# Side-chain swaps in an antibody Fv modelled against Sle1_107

The target is the Sle1_107 protein from Streptomyces.

Target sequence (residues cited without a prefix): MARFQIVTTDDQAHTEGEPSFAFQSLGHDSVRLTTYDHDGDYVVLRYEHGLELSIPEHRIKHIATTPAA

Starting Fv (heavy chain H: and light chain L:, each numbered sequentially): VH: QVQLQESGPGLVKPSETLSLTCAVSGYSMNSGIAYGWIRQPPGKGLEWIGSIEVDGVRLYNPSLKSRVTISVDTSKNQFSLKLSSVTAADTAVYYCAGLDISYRDVDNWGQGTLVTVSS VL: QSVLTQPPSVSAAPGQKVTISCSGSSSIMSRLNISWYQQLPGTAPKKLIYDNSKRASGIPDRFSGSKSGTSATLGITGLQTGDEADYYCGTVSIASAAVFGGGTKLEIK

Co-folded model of the target and the binder:
Amino acid sequence: MARFQIVTTDDQAHTEGEPSFAFQSLGHDSVRLTTYDHDGDYVVLRYEHGLELSIPEHRIKHIATTPAA
Amino acid sequence: QVQLQESGPGLVKPSETLSLTCAVSGYSMNSGIAYGWIRQPPGKGLEWIGSIEVDGVRLYNPSLKSRVTISVDTSKNQFSLKLSSVTAADTAVYYCAGLDISYRDVDNWGQGTLVTVSS
Amino acid sequence: QSVLTQPPSVSAAPGQKVTISCSGSSSIMSRLNISWYQQLPGTAPKKLIYDNSKRASGIPDRFSGSKSGTSATLGITGLQTGDEADYYCGTVSIASAAVFGGGTKLEIK
Repeated sequence: MARFQIVTTDDQAHTEGEPSFAFQSLGHDSVRLTTYDHDGDYVVLRYEHGLELSIPEHRIKHIATTPAA
Repeated sequence: QVQLQESGPGLVKPSETLSLTCAVSGYSMNSGIAYGWIRQPPGKGLEWIGSIEVDGVRLYNPSLKSRVTISVDTSKNQFSLKLSSVTAADTAVYYCAGLDISYRDVDNWGQGTLVTVSS
Repeated sequence: QSVLTQPPSVSAAPGQKVTISCSGSSSIMSRLNISWYQQLPGTAPKKLIYDNSKRASGIPDRFSGSKSGTSATLGITGLQTGDEADYYCGTVSIASAAVFGGGTKLEIK
């Protein structure tokens, strides 16, 4: 059950709980997006194992949230 | 073709912030390349610090993430590194780099700049 | 420490050949391409091999690369004293996270 989805201005979506394969070179075959934070001019996507991806706020189209089921 | 050149102070005091800039020349920064910082302590191997794309999306080495800020300024064809709260363990040659996302390699390296952390 | 493992050193005489191995987990080696970098003493690394087996521009064909199973290999034939350097394997993920092996020192004796 996804609690949030972050959509960037290029229409890419980052959904809570979705696996990411972007960190394999760091020894993590697949990690899930767990939470996000606002940090200055950035939205920080936080994955399992302390992995992070930071997106500038001006590149965020919207953040959709749904209540936990 | 693409040329990368590091600049910044070669000596930094403990607890202060290491600050470097990389100038990109040859052609404009583009979205097919990520721009990164890689360091090498004297006599040791290569350690990736972090990368940034021209749209500002960035990723840091988890071991350093709390101390690292990488920024890009496409109007100046530059990207930068700030590493806060430095210690002697941060003494290293710092390379800026162009990372090819399609071939998944480090396509271009700067010549490197030694940063010494010493009181 | 590194997810890519290299021997710390190899040595050979001029004119001979040498191979340098780079080992990683099956997940890394099955999904990511391996590149090789030469670092001559006192210089920045330079790309030798990319996409597992393609030579970078200007690299002579006595340098070769391959990947099989959980291992990648850099081969150097016709060794010259100018080949004495540190050699790193590495890979870059889609998110632009890079990792390197620990490096292999090639000594020409």

All structures and binding outcomes here come from computed models of the complex, not from measurement.

## 1. H:Val57 to Thr, L:Ser30 to Gly, L:Arg31 to Lys

H:Val57, in CDR-H2, rests against the target's Leu53 and Ile55. In CDR-L1, L:Ser30 has no steady contact, while L:Arg31 touches Gln24 and forms a salt bridge with Asp29. Here the three swaps are predicted to raise binding, and the variant becomes the baseline.

H:Thr57 keeps Leu53, gives up Ile55 and hydrogen-bonds to Arg59. L:Lys31 preserves the salt bridge, and L:Ile28 gains contact with Gly27 and Asp29. Threonine's hydroxyl plausibly suits the border between hydrophobic and charged surface, but no swap can be credited individually.

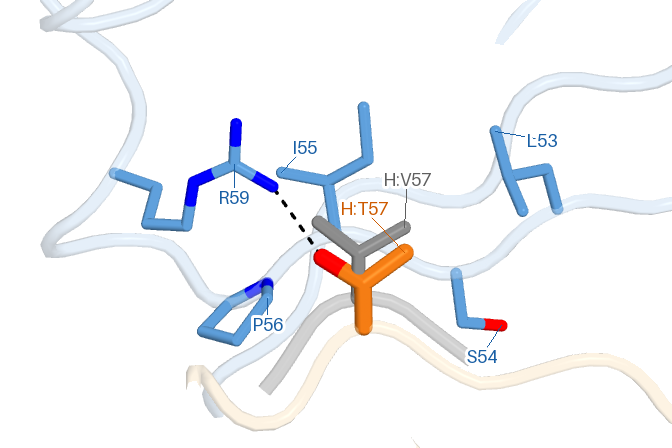
H:Val57 to Thr, with the old side chain in gray, the new one in orange and target residues, including Leu53, Ile55 and Arg59, in blue. The close-ups each come from a single predicted structure, whose polar contacts are dashed; the text counts only contacts that most of the models share.

## 2. H:Arg58 to Tyr, L:Ser27 to Asp, L:Val92 to Pro

H:Arg58 lies against Tyr42, hydrogen-bonds to it and pairs its backbone with that of Ser54. L:Ser27 grazes Asp29, and L:Val92, in CDR-L3, grazes Ser25. Introducing these swaps sharply lowers predicted affinity, so the baseline stands.

The variant has no reliable modelled position on the target. Proline may distort CDR-L3, or tyrosine may fit poorly beside Tyr42.

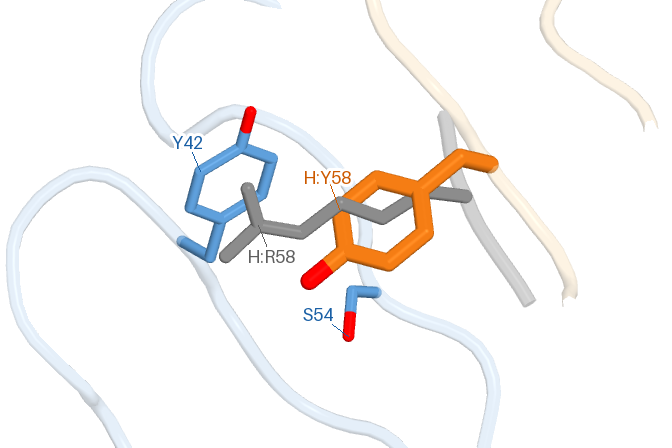
H:Arg58 to Tyr beside Tyr42 and Ser54.

## 3. L:Ala95 to Gly

L:Ala95, in CDR-L3, contacts Ala22. This swap leaves predicted affinity about as it is and is not retained.

The glycine forms a backbone hydrogen bond with Ala22, while neighbouring L:Ile94 loses touch with that residue. Such gains and losses appear to cancel.

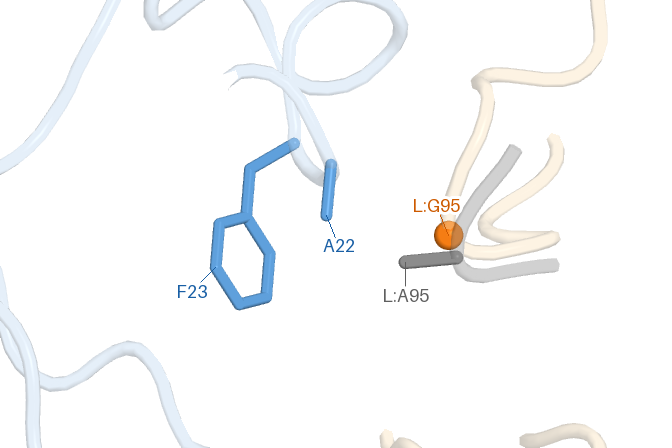
L:Ala95 to Gly beside Ala22 and Phe23.

## 4. H:Gly56 to Asn, L:Leu32 to Ala, L:Ile94 to Leu

H:Gly56 lightly touches Tyr42, Ser54 and Pro56. L:Leu32 meets Gln24, and L:Ile94 meets Ala22. Here modelled binding falls steeply, and the baseline is unchanged.

No dependable complex emerges. Replacing glycine may restrict CDR-H2, and alanine offers Gln24 less surface, but the cause is unresolved.

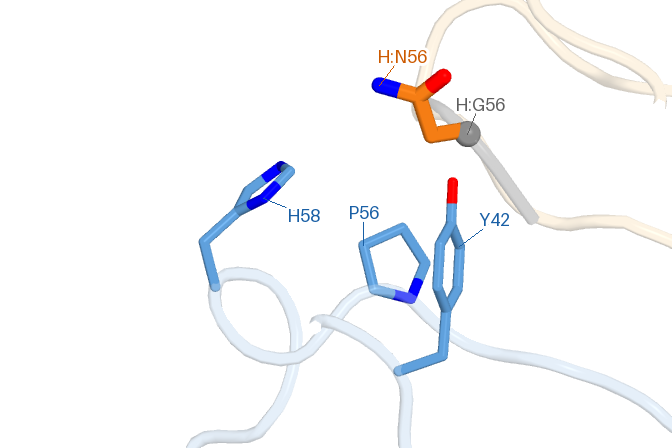
H:Gly56 to Asn near Tyr42, Pro56 and His58.

## 5. H:Leu59 to Arg, L:Ile28 to Val

H:Leu59 sits against the hydrophobic pair Phe23 and Leu53. L:Ile28 lies along Gly27, His28 and Asp29. Introducing both swaps lowers predicted affinity, and neither is kept.

H:Arg59 only skims Glu52 and Leu53, and L:Val28 only skims Gln24. A charged group is probably a poor partner for the hydrophobic pair, although the shorter valine may contribute.

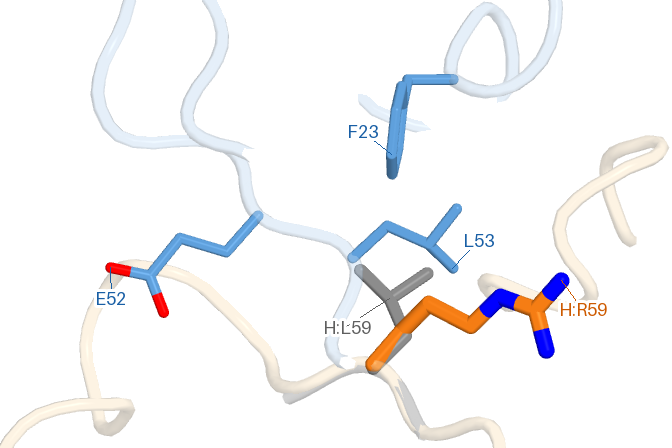
H:Leu59 to Arg beside Phe23, Glu52 and Leu53.

## 6. L:Ile28 to Leu

This swap alters only L:Ile28, which contacts the target loop from Gly27 to Asp29. Expected affinity is essentially unaffected, and the baseline keeps isoleucine.

Leucine makes only glancing contact with Gln24 and Ser25, while L:Ser27 gains a hydrogen bond to Asp29. The isoleucine contacts thus seem replaceable, which points toward H:Arg59 as the larger problem in variant 5.

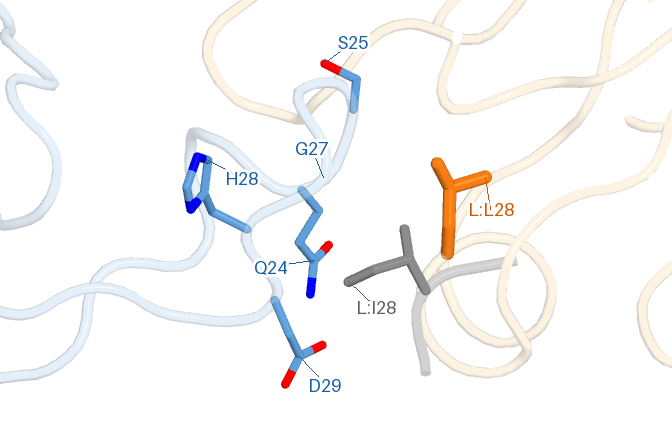
L:Ile28 to Leu near Gln24, Ser25, Gly27, His28 and Asp29.

## 7. H:Asp55 to Phe, H:Thr57 to Gln, H:Leu59 to Tyr

H:Asp55 forms a salt bridge with Arg59, H:Thr57 contacts Leu53 and Arg59, and H:Leu59 covers Phe23 and Leu53. Here predicted binding drops severely, and the swaps are discarded.

The model finds no convincing binding arrangement. Losing the acidic partner for Arg59 while enlarging three CDR-H2 side chains probably spoils the loop's fit.

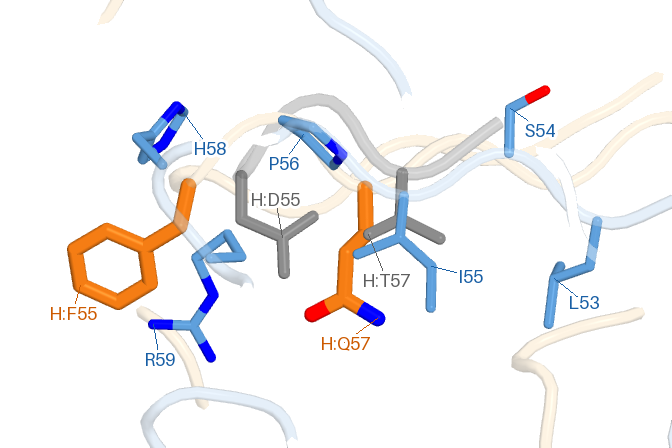
H:Thr57 to Gln and H:Asp55 to Phe near Leu53, Ile55 and Arg59.

## 8. H:Asp55 to Glu, H:Thr57 to Ile, H:Arg58 to Pro

H:Asp55 and H:Thr57 both engage Arg59, while H:Arg58 binds Tyr42 and the Ser54 backbone. Introducing this set greatly reduces modelled affinity, leaving the baseline in place.

The Fv cannot be placed with confidence. Proline lacks a backbone NH and could disrupt pairing with Ser54, though the other swaps may also matter.

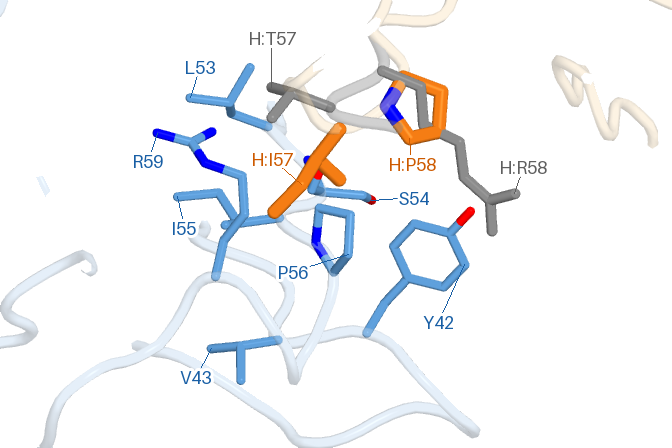
H:Thr57 to Ile and H:Arg58 to Pro, overlaid on the baseline's pose near Tyr42, Leu53, Ser54 and Arg59.

## 9. H:Arg58 to Gln

H:Arg58, the partner of Tyr42 and Ser54, now changes alone. The swap markedly weakens predicted affinity and is not adopted.

Glutamine retains the Tyr42 contact and both the Tyr42 and Ser54 hydrogen bonds. The contacts do not explain so large a loss.

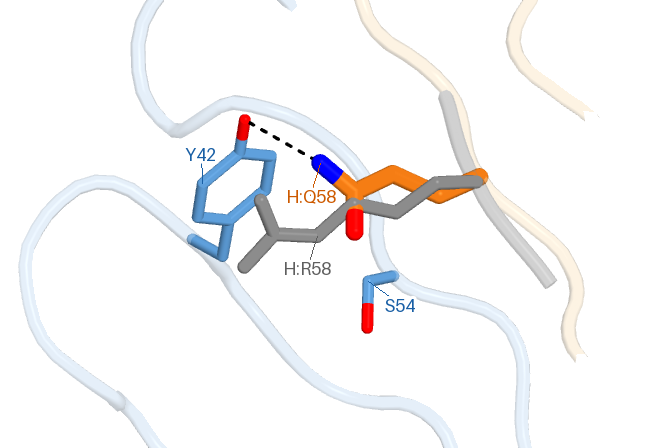
H:Arg58 to Gln beside Tyr42 and Ser54.

## 10. H:Leu59 to Lys

H:Leu59 contacts Phe23 and Leu53. Here lysine is predicted to lower binding drastically, so the baseline holds.

No trustworthy complex is obtained. As this is the only swap, it supports the inference from variant 5 that this hydrophobic patch tolerates positive charge poorly.

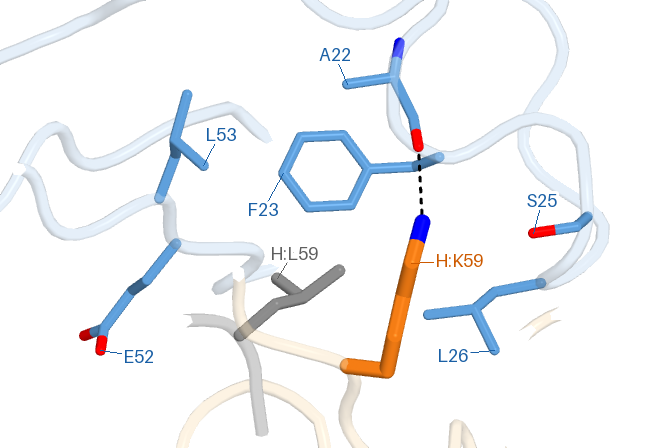
H:Leu59 to Lys near Phe23, Leu26, Glu52 and Leu53.

## 11. H:Leu59 to Ile

The same leucine, against Phe23 and Leu53, changes to its isomer. Introducing isoleucine raises predicted affinity, and this variant becomes the baseline.

H:Ile59 keeps Phe23, although its Leu53 contact lapses in this model. L:Ser93 gains contact with Phe23 and Ser25, and L:Ala95 forms a backbone hydrogen bond with Ala22. The different branching may let the target loop settle closer to CDR-L3 while the site stays nonpolar.

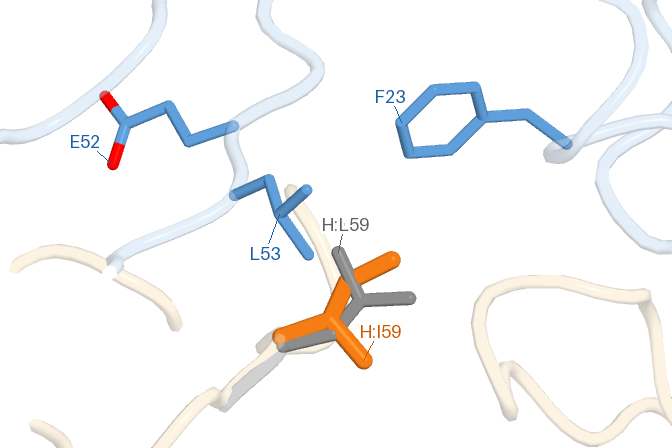
H:Leu59 to Ile beside Phe23, Glu52 and Leu53.

## 12. H:Gly56 to Leu, H:Thr57 to His, H:Arg58 to Trp

H:Gly56 brushes Tyr42, Ser54 and Pro56, H:Thr57 touches Leu53, and H:Arg58 engages Tyr42 and Ser54. The combination weakens expected affinity and is set aside.

H:Leu56 makes only faint contacts, and H:His57 still meets Leu53. H:Trp58 keeps the backbone pairing and spreads over Tyr42, Ser54 and Pro56, without the Tyr42 hydrogen bond. Framework residue L:Val3 loses Leu26 and Gly27, suggesting that the added bulk shifts the Fv.

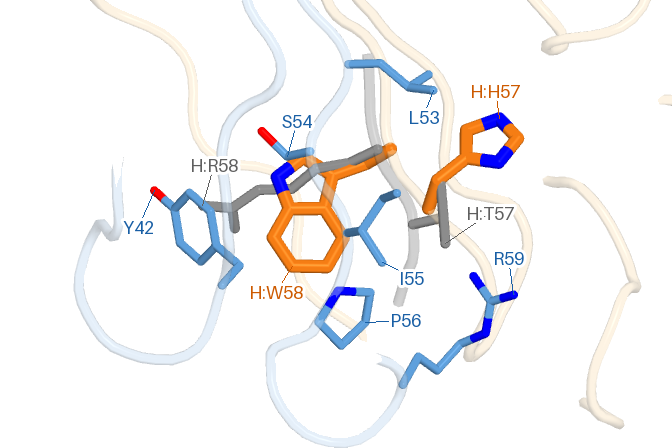
H:Arg58 to Trp and H:Thr57 to His near Tyr42, Leu53, Ser54 and Pro56.

## 13. H:Asp55 to Trp, L:Ile28 to Asn, L:Thr91 to Tyr

H:Asp55 pairs with Arg59, L:Ile28 touches Gly27 and Asp29, and L:Thr91, in CDR-L3, meets Ser25. Here computed binding is much poorer, and the baseline remains.

The model yields no credible docked structure. Loss of the salt bridge and crowding at Ser25 are both possible causes.

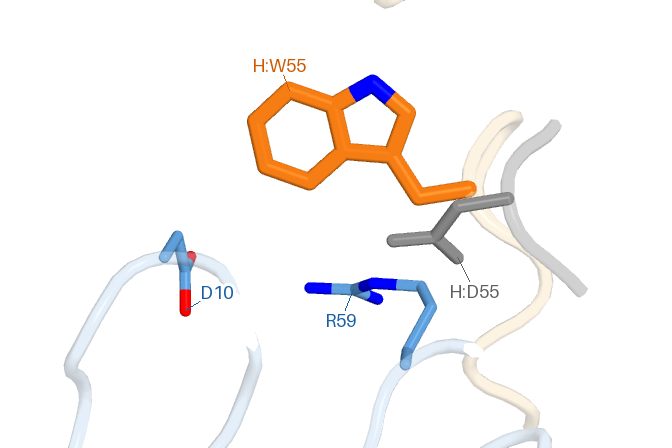
H:Asp55 to Trp near Asp10 and Arg59.

## 14. H:Asp55 to Trp, H:Gly56 to Tyr, L:Thr91 to His

These swaps replace the acidic partner of Arg59, the glycine near Tyr42 and Pro56, and the threonine against Ser25. Introducing them lowers predicted affinity by a wide margin, and none is retained.

H:Trp55 touches Arg59 but cannot form a salt bridge, H:Tyr56 makes only slight contacts, and L:His91 still meets Ser25. H:Arg58 loses its hydrogen bond to Tyr42. The rings apparently add little to offset the lost polar interactions.

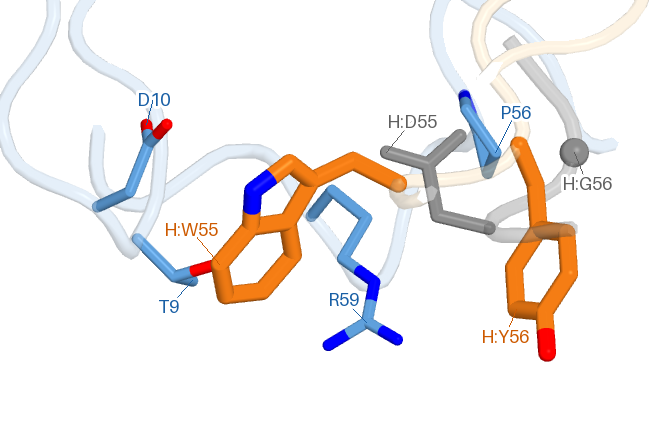
H:Asp55 to Trp and H:Gly56 to Tyr near Thr9, Asp10, Pro56 and Arg59.

## 15. L:Ser27 to Asp, L:Met29 to Phe, L:Ala95 to Gly

L:Ser27 grazes Asp29, and L:Met29 has no steady contact. L:Ala95 touches Ala22 and Phe23 and hydrogen-bonds to the Ala22 backbone. Together the swaps improve predicted affinity, giving a new baseline.

L:Asp27 and L:Gly95 make only marginal contact, and L:Phe29 has no steady partner. Elsewhere, H:Trp48 gains Leu26 and L:Ile28 gains Gln24. The direct contacts do not explain the gain, which may reflect a change in loop shape. The glycine alone was neutral on an earlier baseline.

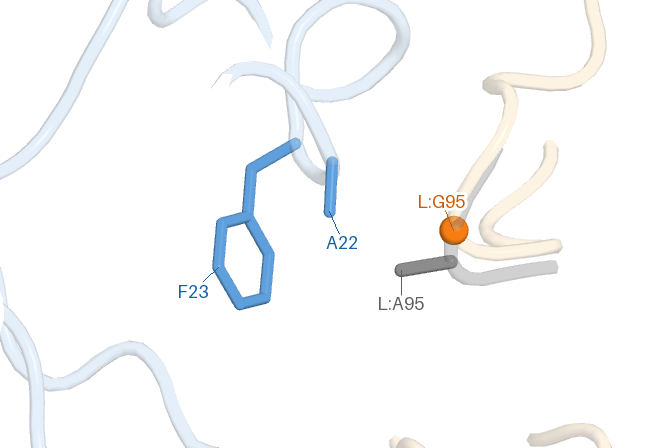
L:Ala95 to Gly near Ala22 and Phe23.

## 16. H:Arg58 to Leu, L:Val99 to Gln

H:Arg58 contacts and hydrogen-bonds to both Tyr42 and Ser54. L:Val99, in CDR-L3, touches Ser25. Here the pair is predicted to raise binding, and both swaps enter the baseline.

H:Leu58 lies against Tyr42 and keeps the Ser54 backbone bond, while L:Gln99 still meets Ser25. L:Ser93 moves its hydrogen bond from the Ala22 backbone to that of Gln24, and L:Ile28 gains Gly27 and His28. Neither the arginine's charge nor its Tyr42 hydrogen bond is evidently essential here. Leucine may suit the ring better than polar glutamine did, but its effect is not isolated.

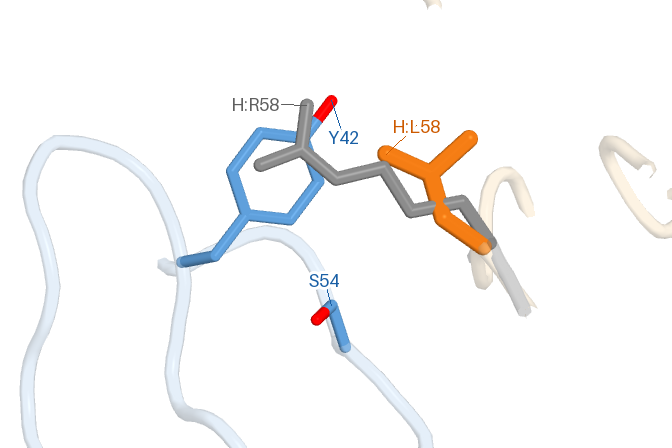
H:Arg58 to Leu beside Tyr42 and Ser54.

## 17. H:Leu58 to Tyr, H:Ile59 to Lys, L:Thr91 to Glu

H:Leu58 engages Tyr42 and Ser54, H:Ile59 contacts Phe23 and Leu53, and L:Thr91 meets Ser25. Introducing these swaps sharply reduces expected affinity, and the baseline stands.

The placement of the Fv becomes unreliable. Lysine at H:59 had this effect alone in variant 10 and could be sufficient again.

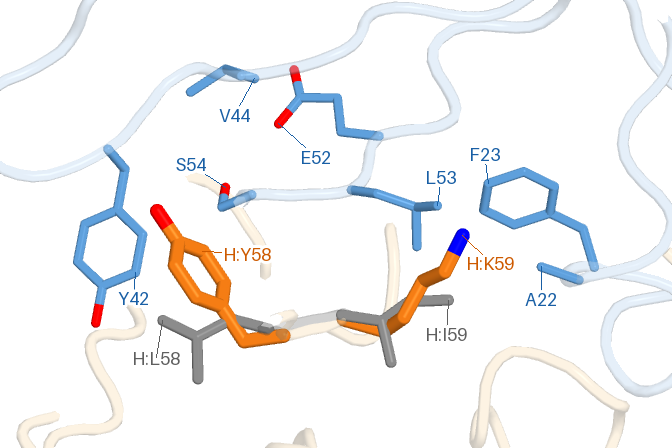
H:Ile59 to Lys and H:Leu58 to Tyr, overlaid on the baseline's pose near Phe23, Tyr42, Leu53 and Ser54.

## 18. L:Asp27 to Ser, L:Gln99 to Arg

L:Asp27 grazes Asp29, and L:Gln99 contacts Ser25. The pair leaves predicted affinity roughly unchanged and is not carried forward.

Both new residues reproduce the old contacts, so these positions appear tolerant, unless opposing effects cancel.

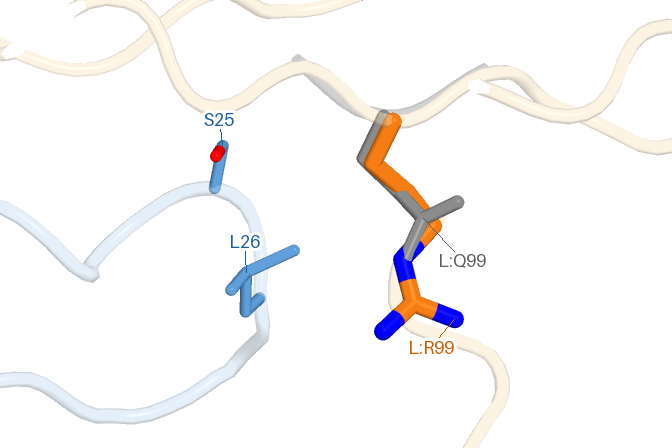
L:Gln99 to Arg beside Ser25 and Leu26.

## The resulting design

Variant 16 is the best overall, with a confidently modelled interface and far better predicted binding than the starting Fv. It carries H:Thr57, H:Leu58, H:Ile59, L:Asp27, L:Phe29, L:Gly30, L:Lys31, L:Gly95 and L:Gln99.

Final sequence: VH: QVQLQESGPGLVKPSETLSLTCAVSGYSMNSGIAYGWIRQPPGKGLEWIGSIEVDGTLIYNPSLKSRVTISVDTSKNQFSLKLSSVTAADTAVYYCAGLDISYRDVDNWGQGTLVTVSS VL: QSVLTQPPSVSAAPGQKVTISCSGSSDIFGKLNISWYQQLPGTAPKKLIYDNSKRASGIPDRFSGSKSGTSATLGITGLQTGDEADYYCGTVSIGSAAQFGGGTKLEIK

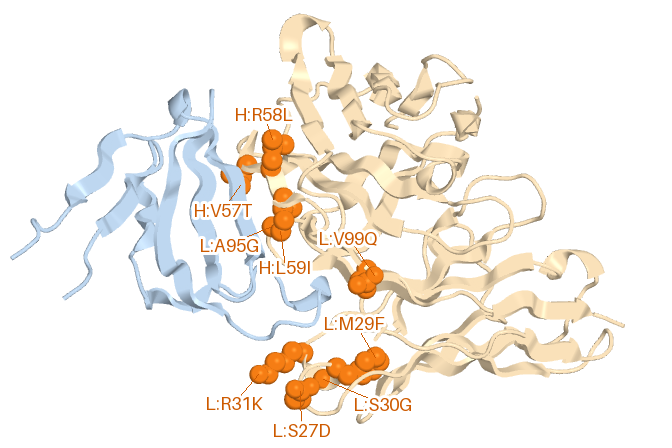
The final complex, with the target in pale blue, the binder in pale orange and side chains that differ from the start as orange spheres.

## What the predictions favor against Sle1_107

On the heavy chain, the predictions favor a compact CDR-H2 that pairs with the Ser54 backbone. H:59 is best served by a branched hydrophobic residue against Phe23 and Leu53, with isoleucine ahead of leucine. Leucine at H:58 covers Tyr42, threonine at H:57 meets Leu53, and aspartate at H:55 faces Arg59, with glycine kept at H:56. Untested framework residues also contribute contacts: H:Trp48, H:Pro62 and L:Val3 surround Leu26, and H:Lys65 forms a salt bridge with Glu52.

On the light chain, the models favor a positive residue at L:31 for Asp29, with aliphatic residues at L:28 and L:32 along the Gln24 to Asp29 stretch. Small CDR-L3 residues engage Ser25, L:Thr91 through contact and L:Ser93 and L:Ala97 through hydrogen bonds. L:27, L:95 and L:99 appear more permissive.

The predictions argue most clearly against lysine at H:59 and glutamine at H:58, each unfavorable alone. Arginine at H:59, aromatic residues from H:55 to H:59, proline at H:58 or L:92, and larger residues at L:91 also look best avoided, although that evidence comes only from combined swaps.